Q: How can a minibinder satisfy a site where arginines and hydrogen-bonding groups lie among greasy side chains? The target is a nuclear transport factor 2 family protein from Paraburkholderia.

Target sequence: MSLPENGSVEFALTLLLNRFFVYLDDRKYDELIRLFAANGVWHRQGVTLEGPAKILDALQARPADLTTRHLLTNVVPVVESADSVQAVMYITVFADNGPQQPSPLPMALPLQVGVYRARFVLIDEWRIAELRGDPTFRRADR

Starting binder: MKFLSLEEFKELRRKNPEEAMKLVREAYEATKKSPDRPVVPDDFTTPEDLWAILKLAVELARR

Here is the predicted structure of the unmutated complex.
């Protein structure tokens, strides 16, 4: 069985998304916001963050003791045109924010599993034009 | 810190999302040392998740 030959857009967008979640988890917010188009939006925590400056401001408010790992899987792009692609993907999130931070942290079930939907535009390179995540499963807290 | 019911918080979030998130940021700081702090999902957060942090912050302030 041979692999599809037109995978270069899929590879580029998957790499972009892998970078996005690594930057988020590592708090590399300056790198993260460069992945957005200048007019890109992120619908996050019930608000629409319009543009890199608003996104940066929101991310800098993330609790300092929060540890996350966003595991990206099932990236499915749908090409709309030569310079516009949409994608869906699954994200599995491990999270902890206790008062004690041992290394490694105790293993727990994923806190959430959900679906991200993204729209990308090609300028000099692919950029995020719109991003939204929706939870499917959440670990019961009590 | 003034208690908001879940319904009041949802209404504030709808009408003035920036003010609602300011209250949440303040509650994150007020609760950061509490062992009762729930783990808040970062990007998939529901209004109930955010409200739980606000509720804890009010409880701690009563001491």
């Amino acid at each position: 069985m041979s692999l599809p030959e037109n995978g270069s857009v899929e590879f580029a967008l998957t790499l972009l998304l892998n970078r996005f979640f690594v930057y988020l988890d590592d708090r590399k917010y300056d790198e993260l916001i460069r992945l957005f188009a200048a007019n890109g939006v992120w619908h996050r925590q019930g608000v629409t963050l319009e543009g890199p400056a608003k996104i940066l401001d929101a991310l800098q408010a993330r609790p300092a003791d929060l540890t996350t790992r966003h595991l990206l899987t099932n990236v499915v792009p749908v090409v709309e045109s030569a310079d516009s692609v949409q994608a869906v993907m699954y994200i599995t999130v491990f999270a902890d924010n206790g008062p004690q931070q041992p290394s490694p942290l105790p293993m727990a079930l994923p806190l959430q599993v959900g679906v991200y939907r993204a729209r990308f535009v090609l300028i000099d390179e692919w950029r995020i034009a719109e991003l939204r995540g929706d939870p499917t499963f959440r670990r019961a807290d009590r | 810190m003034k208690f908001l019911s879940l319904e009041e918080f949802k209404e504030l979030r709808r009408k003035n999302p920036e003010e609602a998130m300011k209250l949440v940021r303040e509650a994150y700081e007020a609760t950061k040392k509490s062992p009762d702090r729930p783990v808040v999902p970062d990007d998939f957060t529901t209004p109930e998740d955010l409200w739980a942090i606000l509720k804890l912050a009010v409880e701690l302030a009563r001491r």

A: It must cover nonpolar surface while giving partners to the polar groups it shields from water. This binder starts with most of its contacts in the loop between its second and third helices. All structures and binding changes here are computed, not measured, reflecting how a predictive model rates each variant's interface.

Q: What does Pro41Leu do in that loop?

A: Predicted affinity decreases sharply. The proline rests against target Leu111, Gln112 and Arg138, whereas the leucine design cannot be placed reliably. Proline's ring may help shape the loop.

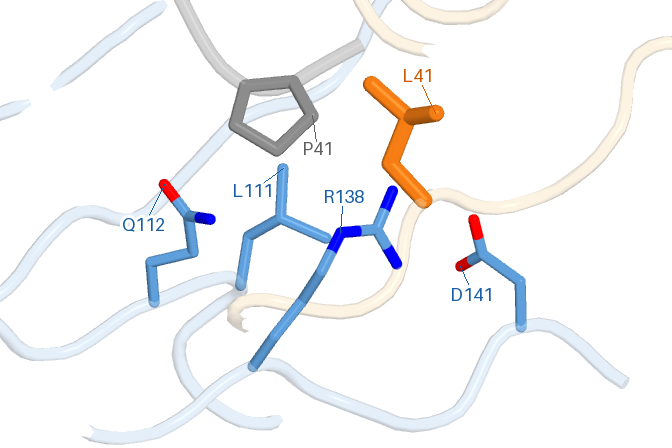
Pro41Leu overlaid on the earlier pose, with the old side chain gray, the new one orange and target Leu111, Gln112 and Arg138 blue. The close-ups each come from a single predicted structure, whose polar contacts are dashed; the text follows the consensus of the predictions, so the two can differ.

Q: And Pro17Leu, in helix 2?

A: It is a large predicted loss. The proline only grazes target Val47, and the mutant's placement is uncertain, so contacts do not explain the drop.

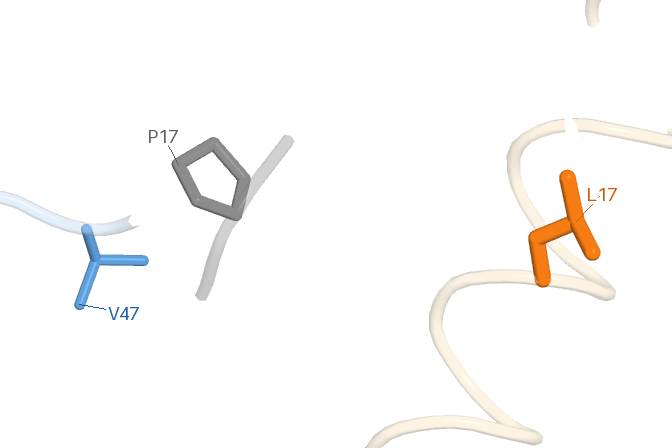
Pro17Leu overlaid on the earlier pose beside target Val47.

Q: How does the loop mutation Asp42Thr fare?

A: It badly underperforms in silico. The aspartate forms salt bridges with target Arg44 and Arg62, which neutral threonine cannot reproduce, and no dependable binding arrangement emerges.

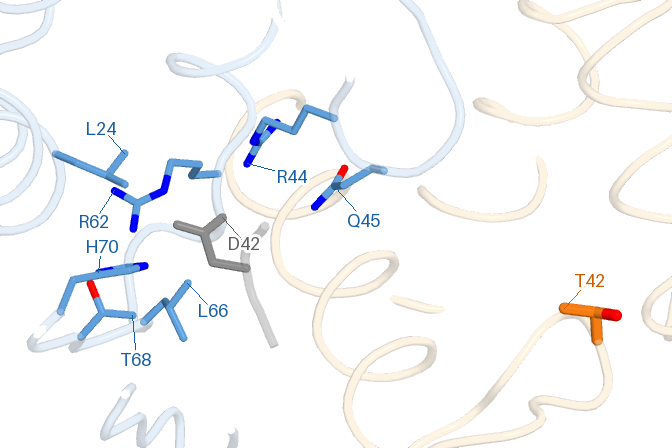
Asp42Thr overlaid on the earlier pose near target Arg44, Gln45 and Arg62.

Q: What about Pro35Tyr, earlier in the loop?

A: Predicted affinity is lower. This proline has no lasting target contact and the mutant has no clear placement, leaving the cause open.

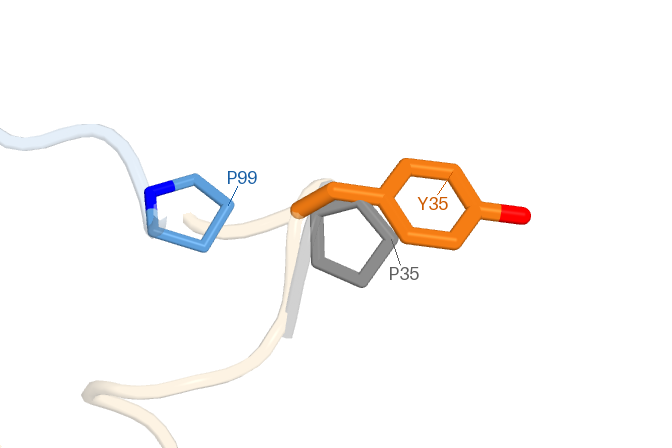
Pro35Tyr overlaid on the earlier pose near target Pro99.

Q: And Arg25Phe, in helix 2?

A: It is predicted to be damaging. The arginine leans on target Ala61, but the mutant complex is too uncertain to show what phenylalanine does instead.

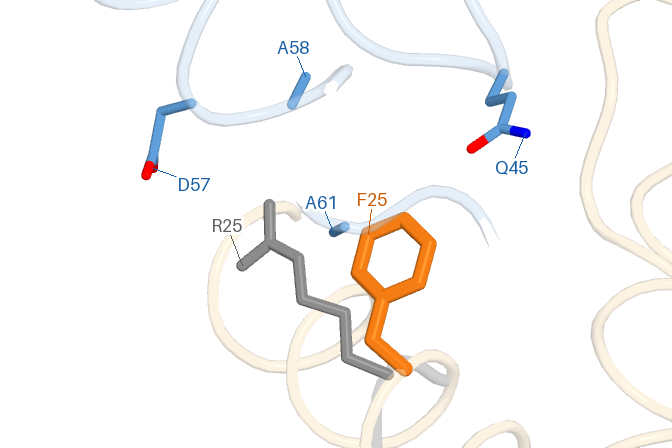
Arg25Phe overlaid on the earlier pose near target Gln45 and Ala61.

Q: What happens with Pro41Val?

A: Predicted affinity falls steeply. Proline's fit against target Leu111, Gln112 and Arg138 again gives way to an unresolved complex. Hydrophobicity alone seems insufficient here.

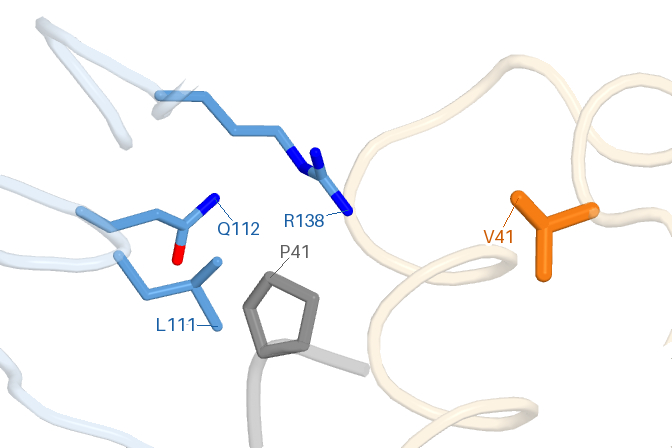
Pro41Val overlaid on the earlier pose beside target Leu111, Gln112 and Arg138.

Q: And the loop pair Asp42Gly/Asp43Asn?

A: The predicted loss is large, with no trustworthy pose. The original aspartates pair with target arginines and hydrogen-bond to target His70 and Tyr116, respectively. Lost charge or glycine's flexibility could matter, but neither mutation is isolated.

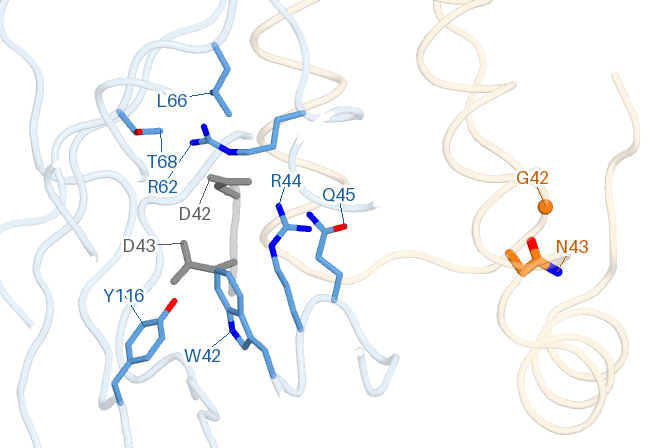
Asp42Gly/Asp43Asn overlaid on the earlier pose near target Arg44, Arg62 and Tyr116.

Q: What about Pro41Asp/Asp42Trp?

A: It far outperforms the start in silico and becomes the best design so far. The pose shifts. Binder Asp41 trades proline's contacts for a hydrogen bond to target His70 and contact with target Val93. Binder Trp42 gives up the salt bridges, keeps the backbone hydrogen bond to target Gln45 and covers target Pro63 and Leu66. Binder Met21 and Tyr28 also gain contacts.

Binder Asp43 leaves target His70 and is subsequently found paired with target Arg44 and Arg62. The loop appears to reassign its acids while adding aromatic surface, though neither mutation can take the credit alone.

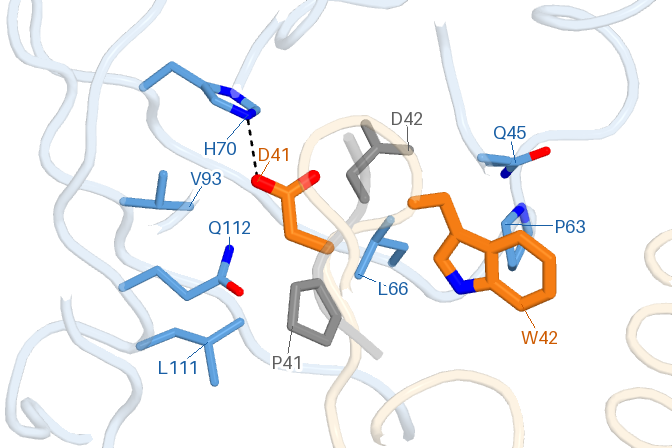
Pro41Asp/Asp42Trp with target Gln45, Pro63, Leu66, His70 and Val93.

Q: With that pair kept, what does Pro17Ile do?

A: Predicted affinity is much lower. The proline now sits against target Val47, while the isoleucine design finds no convincing position. Since leucine also fares poorly, proline may help shape this end of helix 2.

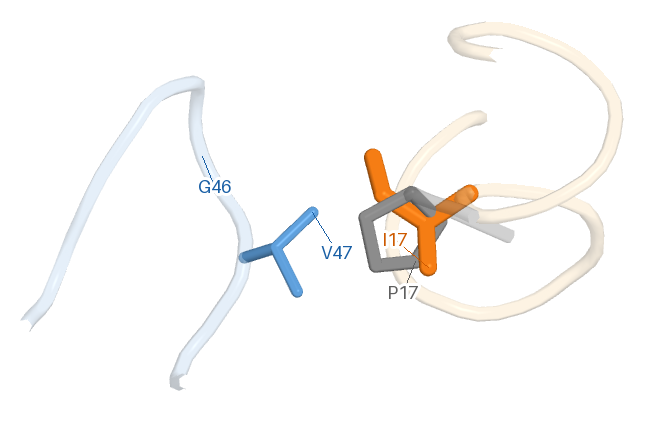
Pro17Ile overlaid on the earlier pose beside target Gly46 and Val47.

Q: And Phe44Met, in the loop?

A: Predicted affinity increases, and the mutation is carried forward. Methionine occupies phenylalanine's pocket, lined by target Ile91, Gly114, Tyr116 and Pro135, but no longer touches target Val93. Binder Asp41 gains a hydrogen bond to target Gln112, although binder Tyr28 and Trp42 lose some contact. A flexible nonpolar chain may let the loop settle better.

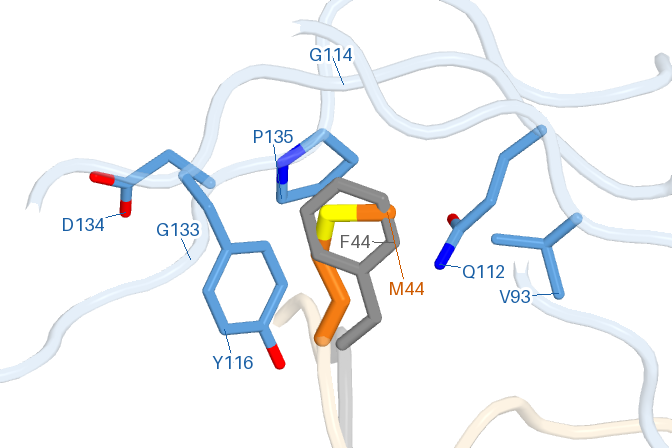
Phe44Met among target Val93, Gln112, Tyr116 and Pro135.

Q: How does Val39Thr/Asp43Asn fare in the same loop?

A: It underperforms the best design so far in silico. Threonine hydrogen-bonds to target Asn97 but loses valine's contacts with target Asp96, Leu111 and Arg138. Asparagine replaces the salt bridges to target Arg44 and Arg62 with a hydrogen bond to the former. Binder Arg37 also loses its salt bridge to target Asp65. Either mutation could be responsible.

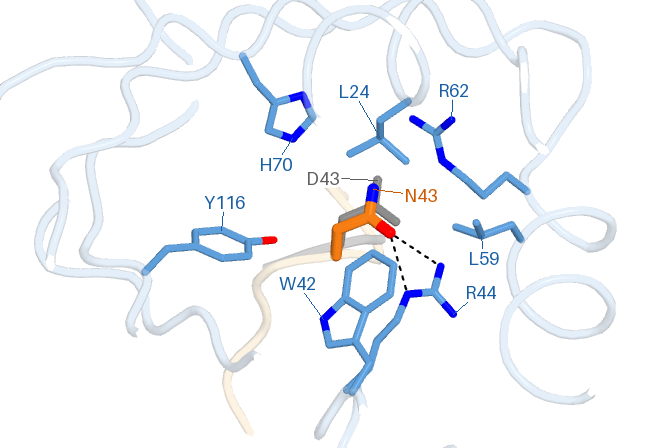
Asp43Asn with target Trp42, Arg44, Arg62 and Tyr116.

Q: What about Asp49Ser, in helix 3?

A: It is predicted to be tolerated, with little change, and is not kept. A salt bridge to target Arg138 dwindles to a glancing touch, suggesting that this pairing contributes little.

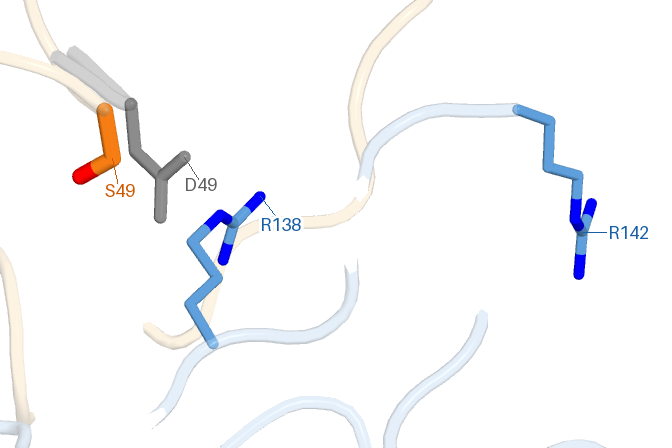
Asp49Ser near target Arg138 and Arg142.

Q: And Asp41Glu?

A: Predicted affinity decreases greatly. Glutamate keeps the hydrogen bond to target His70 but loses the one to target Gln112. Contacts shift elsewhere too, with binder Met44 leaving target Ile91. The charge is unchanged, so the extra length probably disturbs the loop's fit.

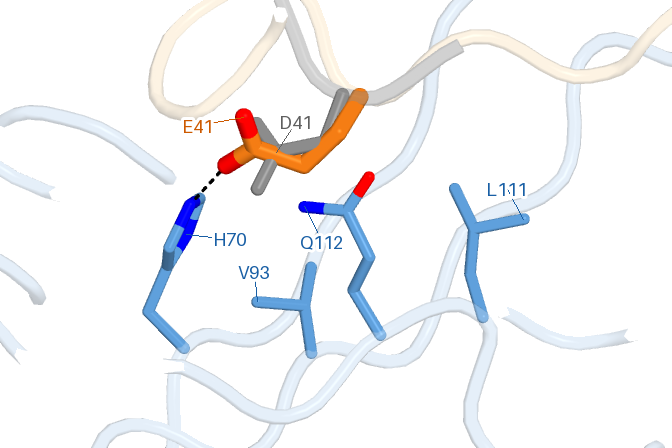
Asp41Glu with target His70, Val93, Leu111 and Gln112.

Q: What does Met44Gln do?

A: It brings a predicted loss. Glutamine stays in the pocket but no longer nestles against target Ile91 and Gln112. Burying its polar amide likely costs more than burying methionine's thioether.

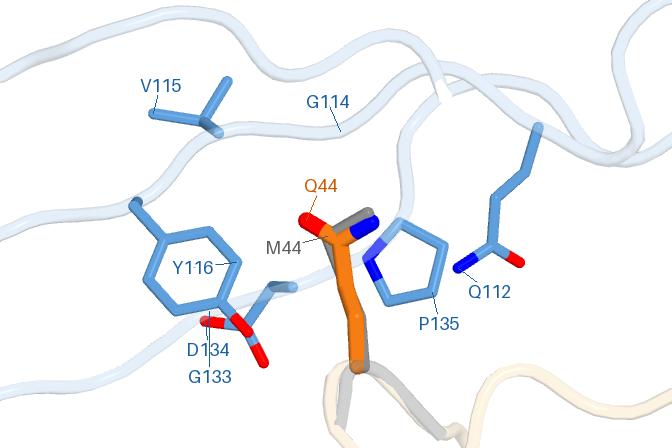
Met44Gln among target Gln112, Gly114, Tyr116 and Pro135.

Q: And Arg25Tyr?

A: It is predicted to be advantageous, giving a new best design so far. Arginine by now only brushes target Ala61, whereas tyrosine lies against it and hydrogen-bonds to target Gln45. The hydroxyl may explain the contrast with phenylalanine, though that mutation was made before the pose shifted.

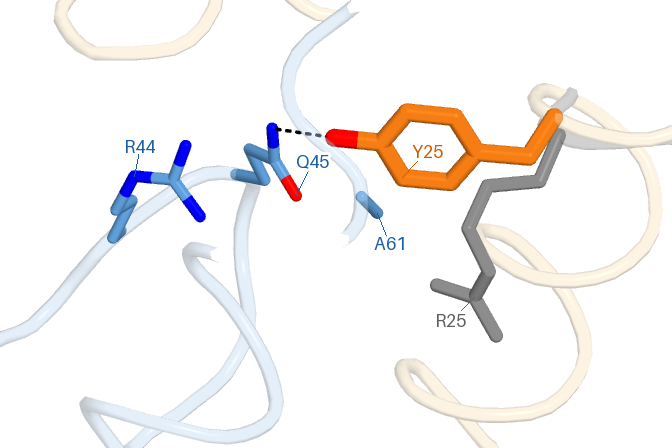
Arg25Tyr beside target Gln45 and Ala61.

Q: What about Glu59Lys, in helix 3?

A: Predicted affinity is essentially unchanged, and glutamate stays. Neither side chain steadily touches the target, which probably explains why reversing the charge matters so little.

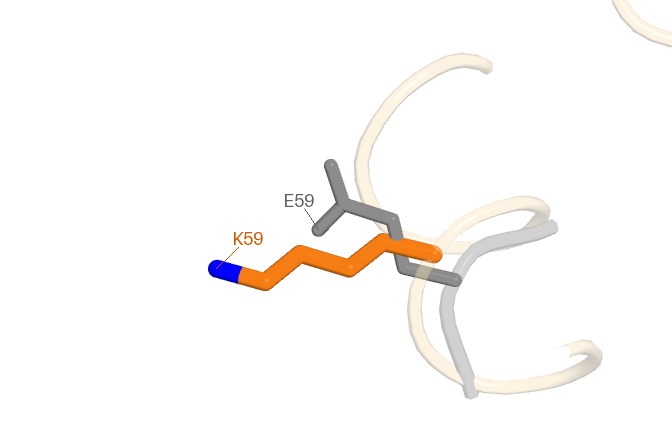
Glu59Lys, with no target residue near enough to draw.

Q: And Tyr28Trp, in helix 2?

A: It performs about equally in silico, so tyrosine remains. Both rings rest on target Pro63, and a new contact between binder Pro17 and target Gly46 brings no evident benefit.

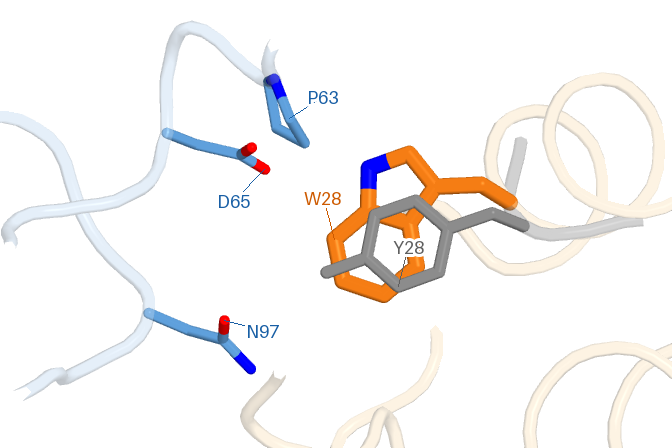
Tyr28Trp near target Pro63, Asp65 and Asn97.

Q: Which design is best overall?

A: The one carrying Arg25Tyr/Pro41Asp/Asp42Trp/Phe44Met. Its predicted affinity is far higher than the start's, and its interface is confidently modelled.

Final binder: MKFLSLEEFKELRRKNPEEAMKLVYEAYEATKKSPDRPVVDWDMTTPEDLWAILKLAVELARR

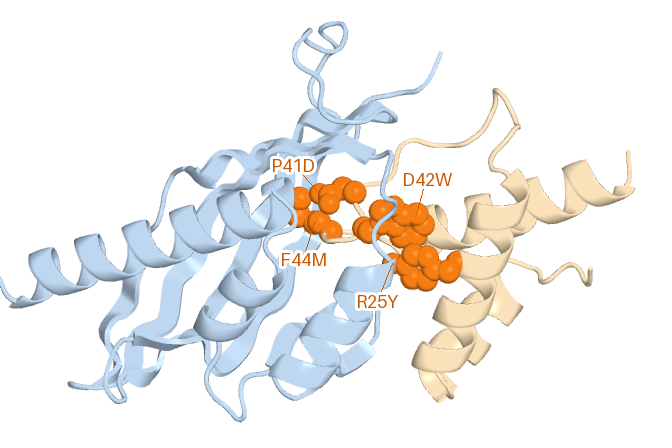
The final complex, with the target pale blue, the binder pale orange and the mutated side chains as orange spheres.

Q: What does this target want from a binder?

A: The predictions favor a loop that alternates short acids with nonpolar side chains. Binder Asp41 hydrogen-bonds to target His70 and Gln112, binder Trp42 covers target Pro63, binder Asp43 pairs with target Arg44 and Arg62, and binder Met44 fills the pocket by target Ile91 and Tyr116. Around this core, they favor binder Tyr25 reaching target Gln45 and retaining binder Pro17, while either tyrosine or tryptophan serves at position 28.

They disfavor lengthening the binder's acid at 41, putting an amide at 44, or making 39 polar while neutralizing 43. In the starting pose, they also disfavor tyrosine at 35 and leucine or valine at 41. Binder positions 49 and 59 appear more forgiving.